# Shaping a nanobody against a wheat xylanase inhibitor protein

The surface covered by this nanobody combined strands bearing methionine, valine and alanine with loops offering polar groups and a tryptophan. It belonged to a xylanase inhibitor C-terminal domain-containing protein from wheat (Triticum).

Target sequence: MSEYSFLRFDANIPSQPPPGVHRQSTHILTPTQKSGHSYYVNLAGVRVGNSRVPSVTGEMFRRRRSGVGGCMIDIGTKMTAFVHAAYTHVEQAVRLHLQHRRAHFVQLQGHHLCVHQPAPHHDVLPSMTLHFENCAWLRVMPEHMFMKIVDEAGHQYQCLGLVSAWDMTVIGAMQQINHRFIFDLQASNPTLSFNPEACHLD

Starting nanobody: QVQLVESGGGLVQPRGSLRLSCAASGFTDPPFFMSWYRQAPGKEREMVSTITESGNVINYSDSVKGRFTISRDNAKNTVYLHMNSLKPEDTAVYYCNAISFGPSPWGQGTQVTVSS

Here is the predicted structure of the unmutated complex.
Amino acid sequence: MSEYSFLRFDANIPSQPPPGVHRQSTHILTPTQKSGHSYYVNLAGVRVGNSRVPSVTGEMFRRRRSGVGGCMIDIGTKMTAFVHAAYTHVEQAVRLHLQHRRAHFVQLQGHHLCVHQPAPHHDVLPSMTLHFENCAWLRVMPEHMFMKIVDEAGHQYQCLGLVSAWDMTVIGAMQQINHRFIFDLQASNPTLSFNPEACHLD
Amino acid sequence: QVQLVESGGGLVQPRGSLRLSCAASGFTDPPFFMSWYRQAPGKEREMVSTITESGNVINYSDSVKGRFTISRDNAKNTVYLHMNSLKPEDTAVYYCNAISFGPSPWGQGTQVTVSS
């Protein structure tokens, strides 16, 4: 399965998704003026595995009147950063999931949450689901949520590939893989639409 | 250890210009984001601008858009804030911040004072 993201910036109405694929849509609040590739969206909540992270609310992701805060989708950034208050709850939810699956925790320099590489036959690592306003959602599979780390001795680890930020949330490229994103900026109510889509190899 | 050192602040007249620098050390890889923040007396620290590891500018706050330019030099692990058309409301302590997997400390900041 290919791991590519499609980005389309279109002044006109986007084409239909492939058969059997549902297109999700959410509003774009205030587009960034630089480059045109960073757009604000209303993130409403986060699920780890099948469980909603209860302390993470949409209010944490609201852009302030001063222009500070909010949640952006950006293709120029590899990693997703959560505003610190939300990061703390998401990280704890991931940690609890891993504890219930009896993962072997390890501390590695420069990483917040790491475990020894789980056995191949066990589904230890959770997925994450980003919930947007208007009931749109984006699922992030474990291989795009964790980074494999190999130490000098050849030991393998999985480390959470999310970071904490002071006052903003940015959904990075790793969490956009295998999705087509469509920015409809000409509508009276600008929207971001997305759906799963496999890339052609080559 | 990871350190961020801001410099280049000073006293400047309205409509003047100033260039701030933030030197980062102790990172094994370039941070995913480098940001400038500022804090005026009695106000909350607010974001000014953020730039990615690849040099794309994510945003400018509305109050500085068109007047400030953020840039970075990954070879020197340094981020810059070029400030033009300065106004008294730009008076603040300016801080840089880096977002990576490791700790993201704040430096001591550099004071910018815009006075008539």

At the start, the binder's CDR1 and CDR3 loops converged on target M79 and V163, CDR2 lay near target Y40 and M72, and the framework met target W166 and D167. All structures and changes in binding described here were computed, not measured. Each variant was built on the running best, the best design up to that point, and mutations always refer to the binder.

## 1. V57S

The V57S mutation replaced a CDR2 valine that rested against target K34. Predicted binding to the target was steady.

The serine hydrogen-bonded to target S38 and D74, and binder S54 reached target G76, while binder I58 left target M72. These gains and losses may have cancelled. The starting design remained the running best.

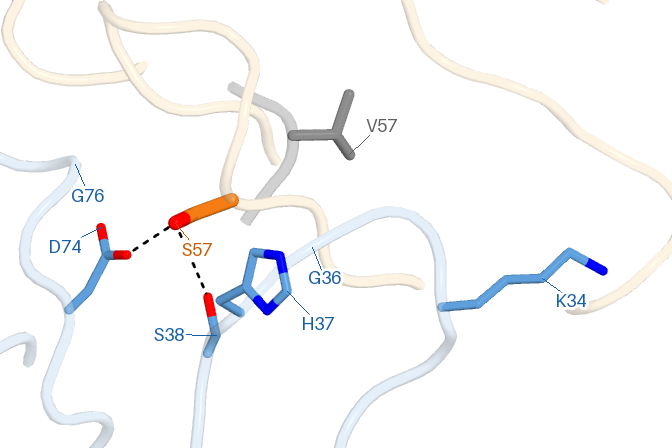
V57S near target K34, S38 and D74, with the old side chain gray, the new one orange and target residues blue. Throughout, dashed lines are the polar contacts of just the one model drawn; some don't hold up in repeat predictions, and the text doesn't count them.

## 2. N59V

In CDR2, N59V removed an asparagine that hydrogen-bonded to target Y40. Carrying it, the binder was predicted to bind better than the running best.

The valine settled against target M72, as did binder V57. Binder F33 also gained target A165, and binder S54 gained target G76. A nonpolar side chain probably suited the methionine, and it costs less than an amide to withdraw from water. N59V was carried forward.

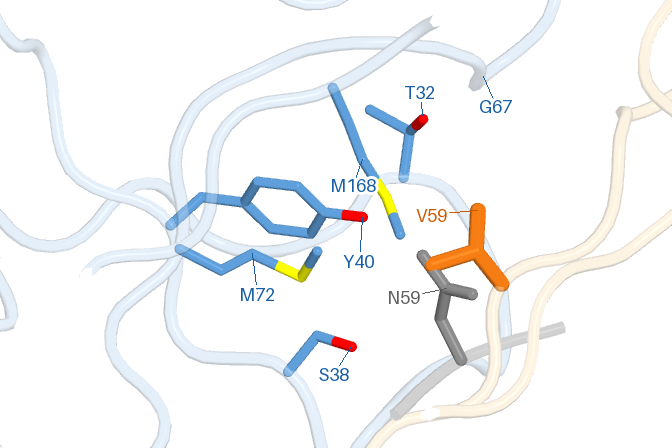
N59V with target Y40, M72 and M168.

## 3. N56L+I58S+F101L

Binder N56 had grazed target H37, D74 and G76, and I58 had grazed target S35. In CDR3, F101 sat among target M79, H111, M147, G161 and V163. The computed verdict on N56L+I58S+F101L was an impaired binder.

Both CDR2 replacements made only light contact. L101 no longer reached target G161 or V163, which suggests that leucine filled the site less well than the ring, although its effect was not isolated. Despite a new salt bridge from binder E53 to target K78, the variant was dropped.

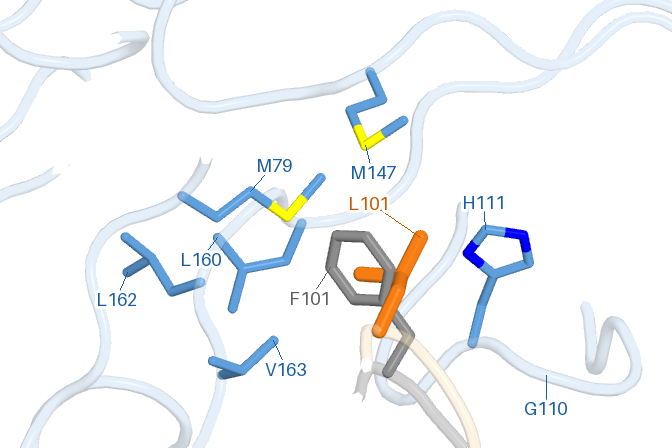
F101L among target M79, H111, M147 and V163.

## 4. S54G+N56S+I58K+V59N

Within CDR2, S54 lay against target G76 and V59 against target M72, while N56 and I58 only skimmed the surface. Under S54G+N56S+I58K+V59N, predicted affinity went down sharply.

G54 made a backbone hydrogen bond with target G76, but S56 stayed peripheral, K58 found no stable partner, and N59 gave up target M72. Binder F33 and Y37 lost close contact with target A165 and D167, respectively. Undoing the helpful N59V probably explained part of the decline. None of these mutations was kept.

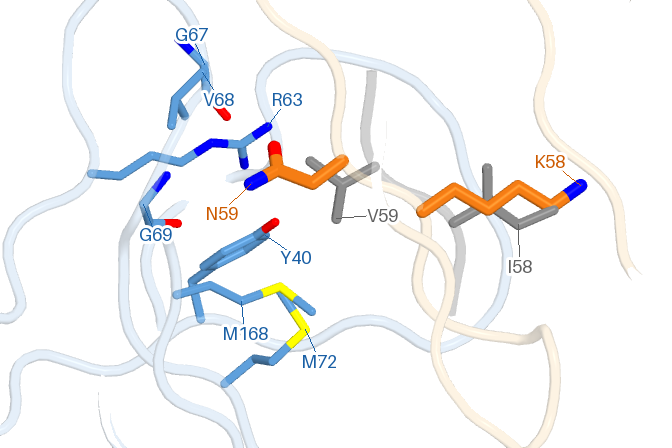
V59N and I58K with target Y40, G67, M72 and M168.

## 5. I58V

The I58V mutation shortened a CDR2 side chain that only brushed target S35. For this variant, modelled binding was essentially unchanged.

The valine brushed target Q33 instead. With so little contact here in this design, one carbon fewer apparently mattered little. The running best kept its isoleucine.

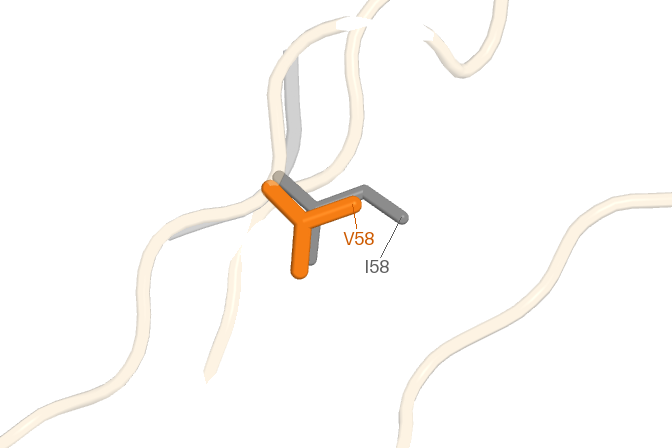
I58V, with no target residue near enough to be drawn.

## 6. F32I+F33L+N56G

In CDR1, F32 contacted target K78, M79 and V163, and F33 contacted target A81, A165, M168 and V170. N56 remained at the edge of the interface. With F32I+F33L+N56G, the binder was expected to bind better than the running best.

I32 kept the same partners, L33 lay against target T77, and G56 made no lasting contact. Elsewhere, binder M47, T52 and I58 gained target M168, G76 and M72, respectively, while binder S54 and V57 lost contacts. Smaller side chains may have let the nanobody settle differently, but no single mutation could be credited. All three were carried forward.

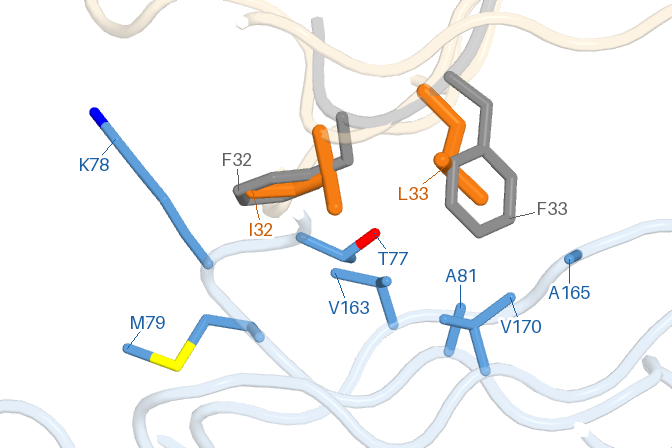
F33L and F32I beside target T77, M79, A81 and V163.

## 7. I32K+N97I+I99T+P103V

Binder I32 touched target K78, M79 and V163, and I99 in CDR3 touched target V163 and A165. N97 and P103, also in CDR3, had no regular partners. The prediction for I32K+N97I+I99T+P103V was a severely impaired binder.

K32 retained only target V163, and T99 only target A165. I97 grazed target W166, and V103 stayed free. Polar groups probably suited this nonpolar patch poorly, and target K78 may have repelled the new lysine. The variant was discarded.

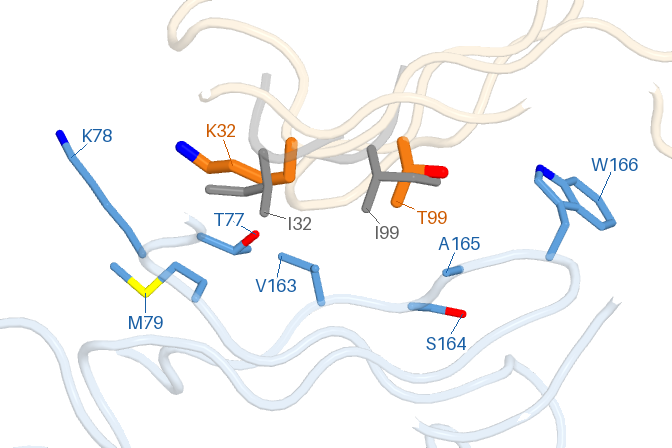
I99T and I32K with target K78, M79, V163 and A165.

## 8. I99L

On its own, I99L exchanged the isoleucine spanning target V163 and A165 for its isomer. Under this mutation, computed affinity went down.

Leucine held target A165 but lost V163. Because the two side chains match in size and are similarly hydrophobic, the likely cause was shape: leucine branches one carbon farther from the backbone. I99 stayed.

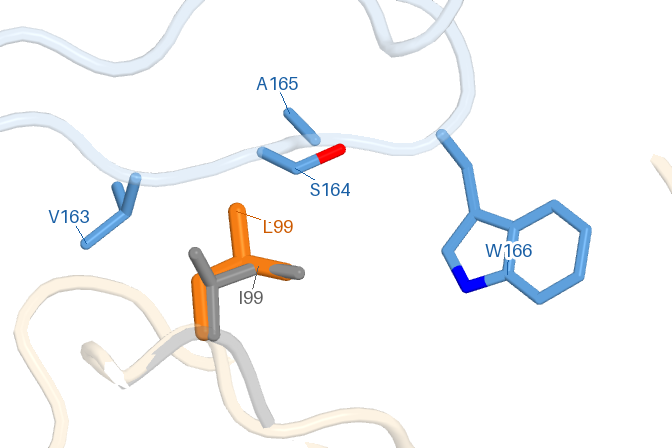
I99L beside target V163, S164, A165 and W166.

## 9. N97R

At the base of CDR3, N97R replaced a residue without persistent target contact. For N97R, expected binding was steady.

The arginine reached target W166, while binder I58 lost a contact with target M168. Arginine can lie favorably against a tryptophan ring, but the added contact brought no evident net gain, and the mutation was not adopted.

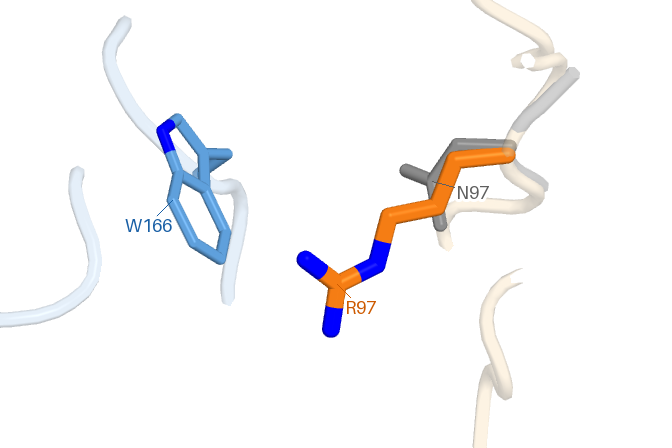
N97R with target W166.

## 10. L33Y+T52Y+S104G

Binder L33 rested on target T77, T52 in CDR2 rested on target G76, and S104 in CDR3 skimmed target S164. Carrying L33Y+T52Y+S104G, the binder was predicted to bind far worse than the running best.

The variant could not be placed reliably on the target, so no contacts explained the result. Crowding by the tyrosines was one possibility. The running best was unchanged.

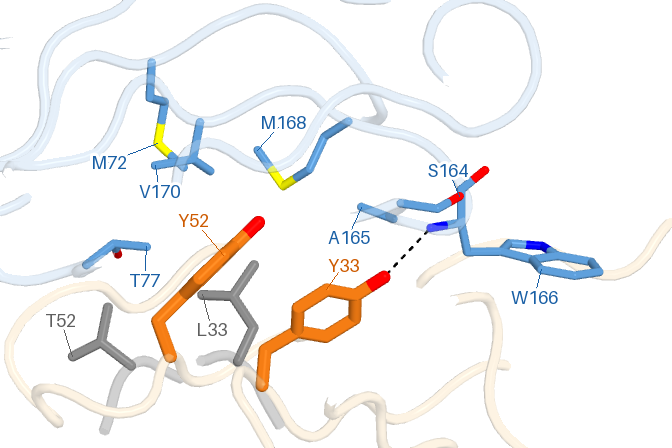
T52Y and L33Y with target M72, T77, M168 and V170.

## 11. S54E+S100F+P103G+S104Y

Binder S54, S100 and S104 made glancing contact with target G76, V163 and S164, respectively, and P103 had no steady partner. The modelled verdict on S54E+S100F+P103G+S104Y was an improved binder.

Y104 spread across target H84, S164, A165 and W166. By contrast, F100 only grazed target V163, G103 grazed target H112, and E54 held no contact. Binder I58 and D62 lost some contacts. The tyrosine, whose broad ring could reach aromatic neighbors beyond the range of serine, was a plausible contributor, though it was never tested alone. All four mutations were carried forward.

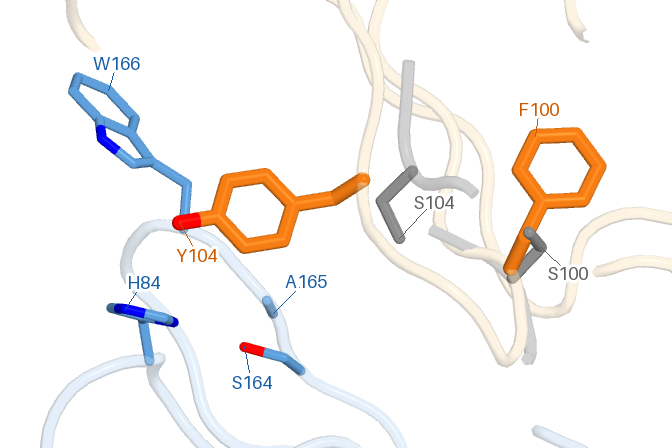
S104Y and S100F with target H84, S164, A165 and W166.

## 12. S35L+I99L+F101N

The binder's S35, in CDR1, brushed target M168. I99 spanned target V163 and A165, and F101 nestled among target M79, H111, M147 and V163. Under S35L+I99L+F101N, predicted affinity fell steeply.

L35 made firmer contact with target M168, but both CDR3 replacements lost target V163, and N101 also lost target M147. A small amide was probably a poor substitute for a ring among methionines, compounding the cost already seen for I99L. The variant was dropped.

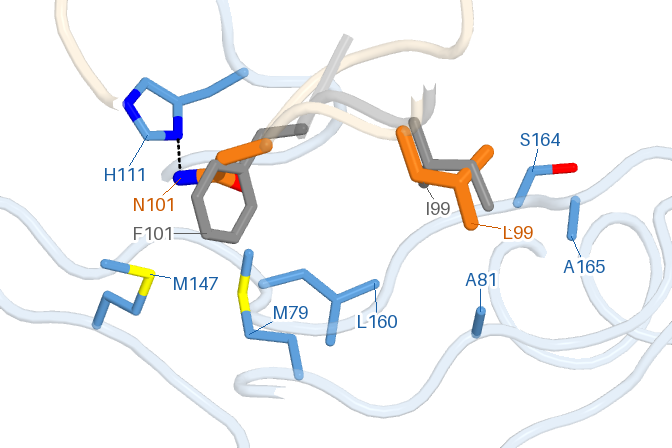
F101N and I99L with target M79, H111, M147 and A165.

## 13. I32L+T52P+G102Q

Binder I32 contacted target M79 and V163, and T52 contacted target G76. In CDR3, the backbone of G102 hydrogen-bonded to target G110 and H112. For I32L+T52P+G102Q, computed binding was much lower.

No trustworthy bound arrangement emerged, leaving the cause open. Adding a proline and removing a glycine both restrict the backbone, so either could have distorted a loop. Nothing was carried forward.

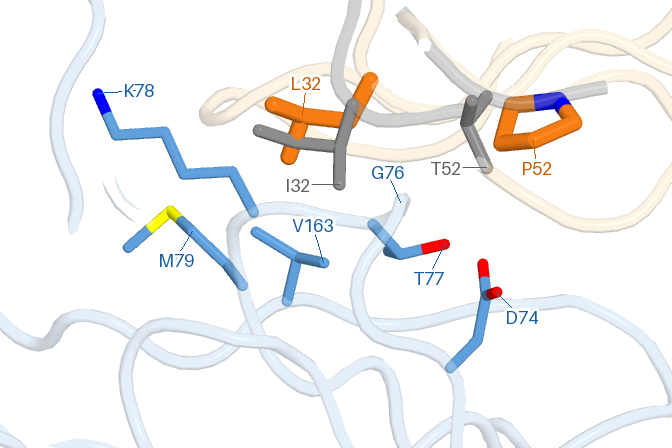
I32L and T52P with target G76, M79 and V163.

## 14. E53D

The E53D mutation shortened an acidic CDR2 residue that lightly touched target K78. Carrying it, the binder was predicted to bind like the running best.

The aspartate formed a salt bridge with target K78, and binder I58 gained target D74. However, hydrogen bonds to target S38 and H112 disappeared, as did the contact of binder F101 with target H111. These losses may have offset the charge pair. E53 was retained.

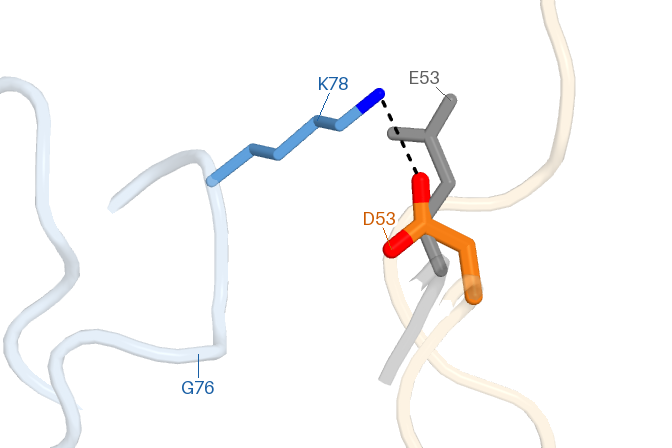
E53D near target G76 and K78.

## 15. S35A+I58L+I99L+F101D

Binder S35 skimmed target M168, while I58 touched target M72 and hydrogen-bonded through its backbone to target S38. I99 and F101 covered the nonpolar patch around target V163. S35A+I58L+I99L+F101D gave a binder predicted to be greatly impaired.

A35 lost contact, whereas L58 added target D74, M168 and V170. L99 kept only target A165, and D101 only target H111, to which it hydrogen-bonded. Binder G102 lost its bond to target G110. Placing a charge in a hydrophobic site, together with I99L, probably outweighed any benefit at position 58. The variant was set aside.

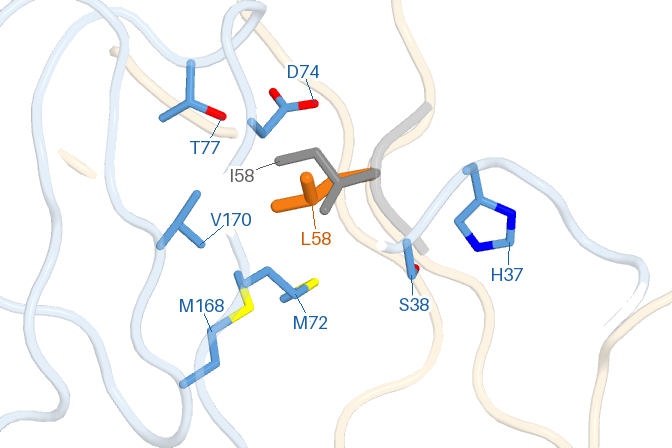
I58L with target S38, M72, D74, M168 and V170.

## 16. D29N+L33N+F101T

In CDR1, D29 grazed target H111 and L33 lay on target T77, while F101 in CDR3 occupied its site by target M79 and M147. Under D29N+L33N+F101T, modelled affinity went far down.

The binder's placement was too uncertain for contacts to be read. Replacing two hydrophobic interface residues with small polar ones was a plausible cause. The running best stood.

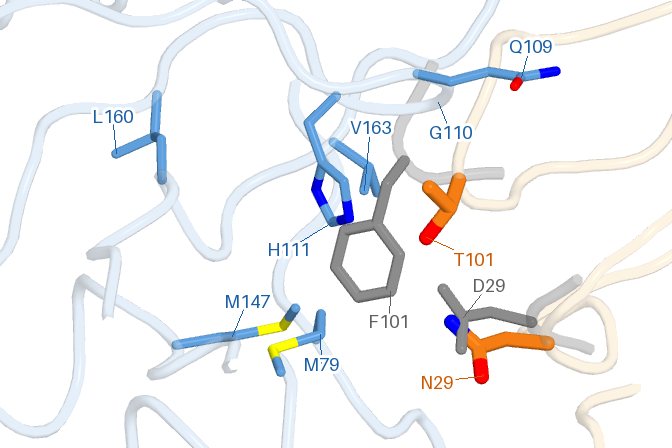
F101T and D29N laid onto the earlier design's pose, with target M79, H111, M147 and V163.

## 17. I99L+F101A+G102H

Binder I99 and F101 together covered target M79, H111, M147, V163 and A165, and G102 bonded to target G110 and H112. For I99L+F101A+G102H, predicted binding was far lower.

L99 kept both target V163 and A165 this time, but A101 made only faint contacts. H102 bonded to the backbone of target G110 and no longer to H112. Binder I58 and Y104 lost target S38 and H84, respectively. Emptying the phenylalanine's site probably contributed, although the mutations could not be separated. The variant was not kept.

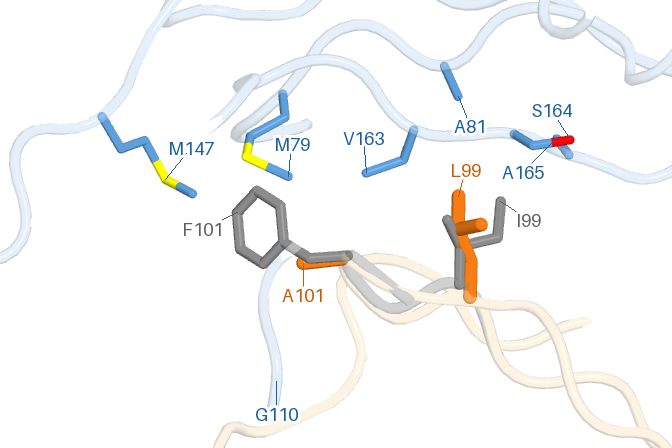
F101A and I99L with target M79, M147, V163 and A165.

## What this target wants from a binder

The overall best was variant 11, which had accumulated F32I+F33L+S54E+N56G+N59V+S100F+P103G+S104Y. It was predicted to bind far better than the starting nanobody, with a confidently modelled interface.

Final nanobody: QVQLVESGGGLVQPRGSLRLSCAASGFTDPPILMSWYRQAPGKEREMVSTITEEGGVIVYSDSVKGRFTISRDNAKNTVYLHMNSLKPEDTAVYYCNAIFFGGYPWGQGTQVTVSS

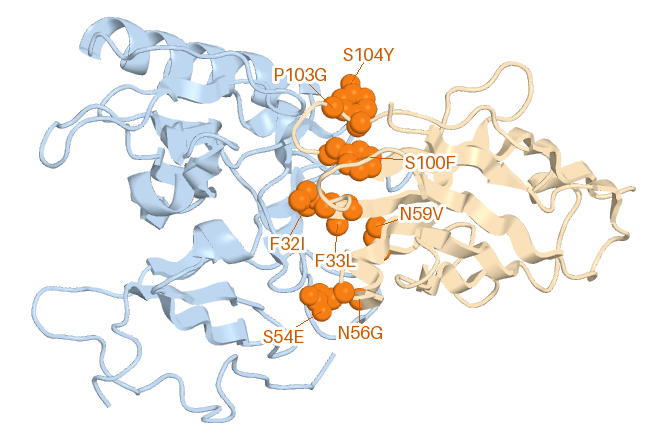
The final complex, with the target pale blue, the binder pale orange and side chains that differ from the start as orange spheres.

The predictions favor well-fitted hydrophobic side chains over target M79, M147, V163 and A165: phenylalanine at binder position 101 and isoleucine at 99 and 32. Every variant that replaced F101 fared worse, though always alongside other mutations. Nearby, they favor glycine at 102, bonding to target G110 and H112, and a design with tyrosine at 104, reaching target H84 and W166.

Elsewhere, they favor valine over asparagine at binder position 59, the only gain traced to a single mutation. The preferred design has modestly sized L33 and T52 against target T77 and G76, and I58 against target M72. Its Y37, M47, T50 and W106 cover the target loop from W166 to M168.

The predictions argue against leucine at 99 and, less directly, against polar residues at 32, 99 or 101, paired tyrosines at 33 and 52, and larger residues at 102. Added hydrogen bonds at 57 or a salt bridge at 53 offer no clear predicted benefit, so preserving the nonpolar fit comes first.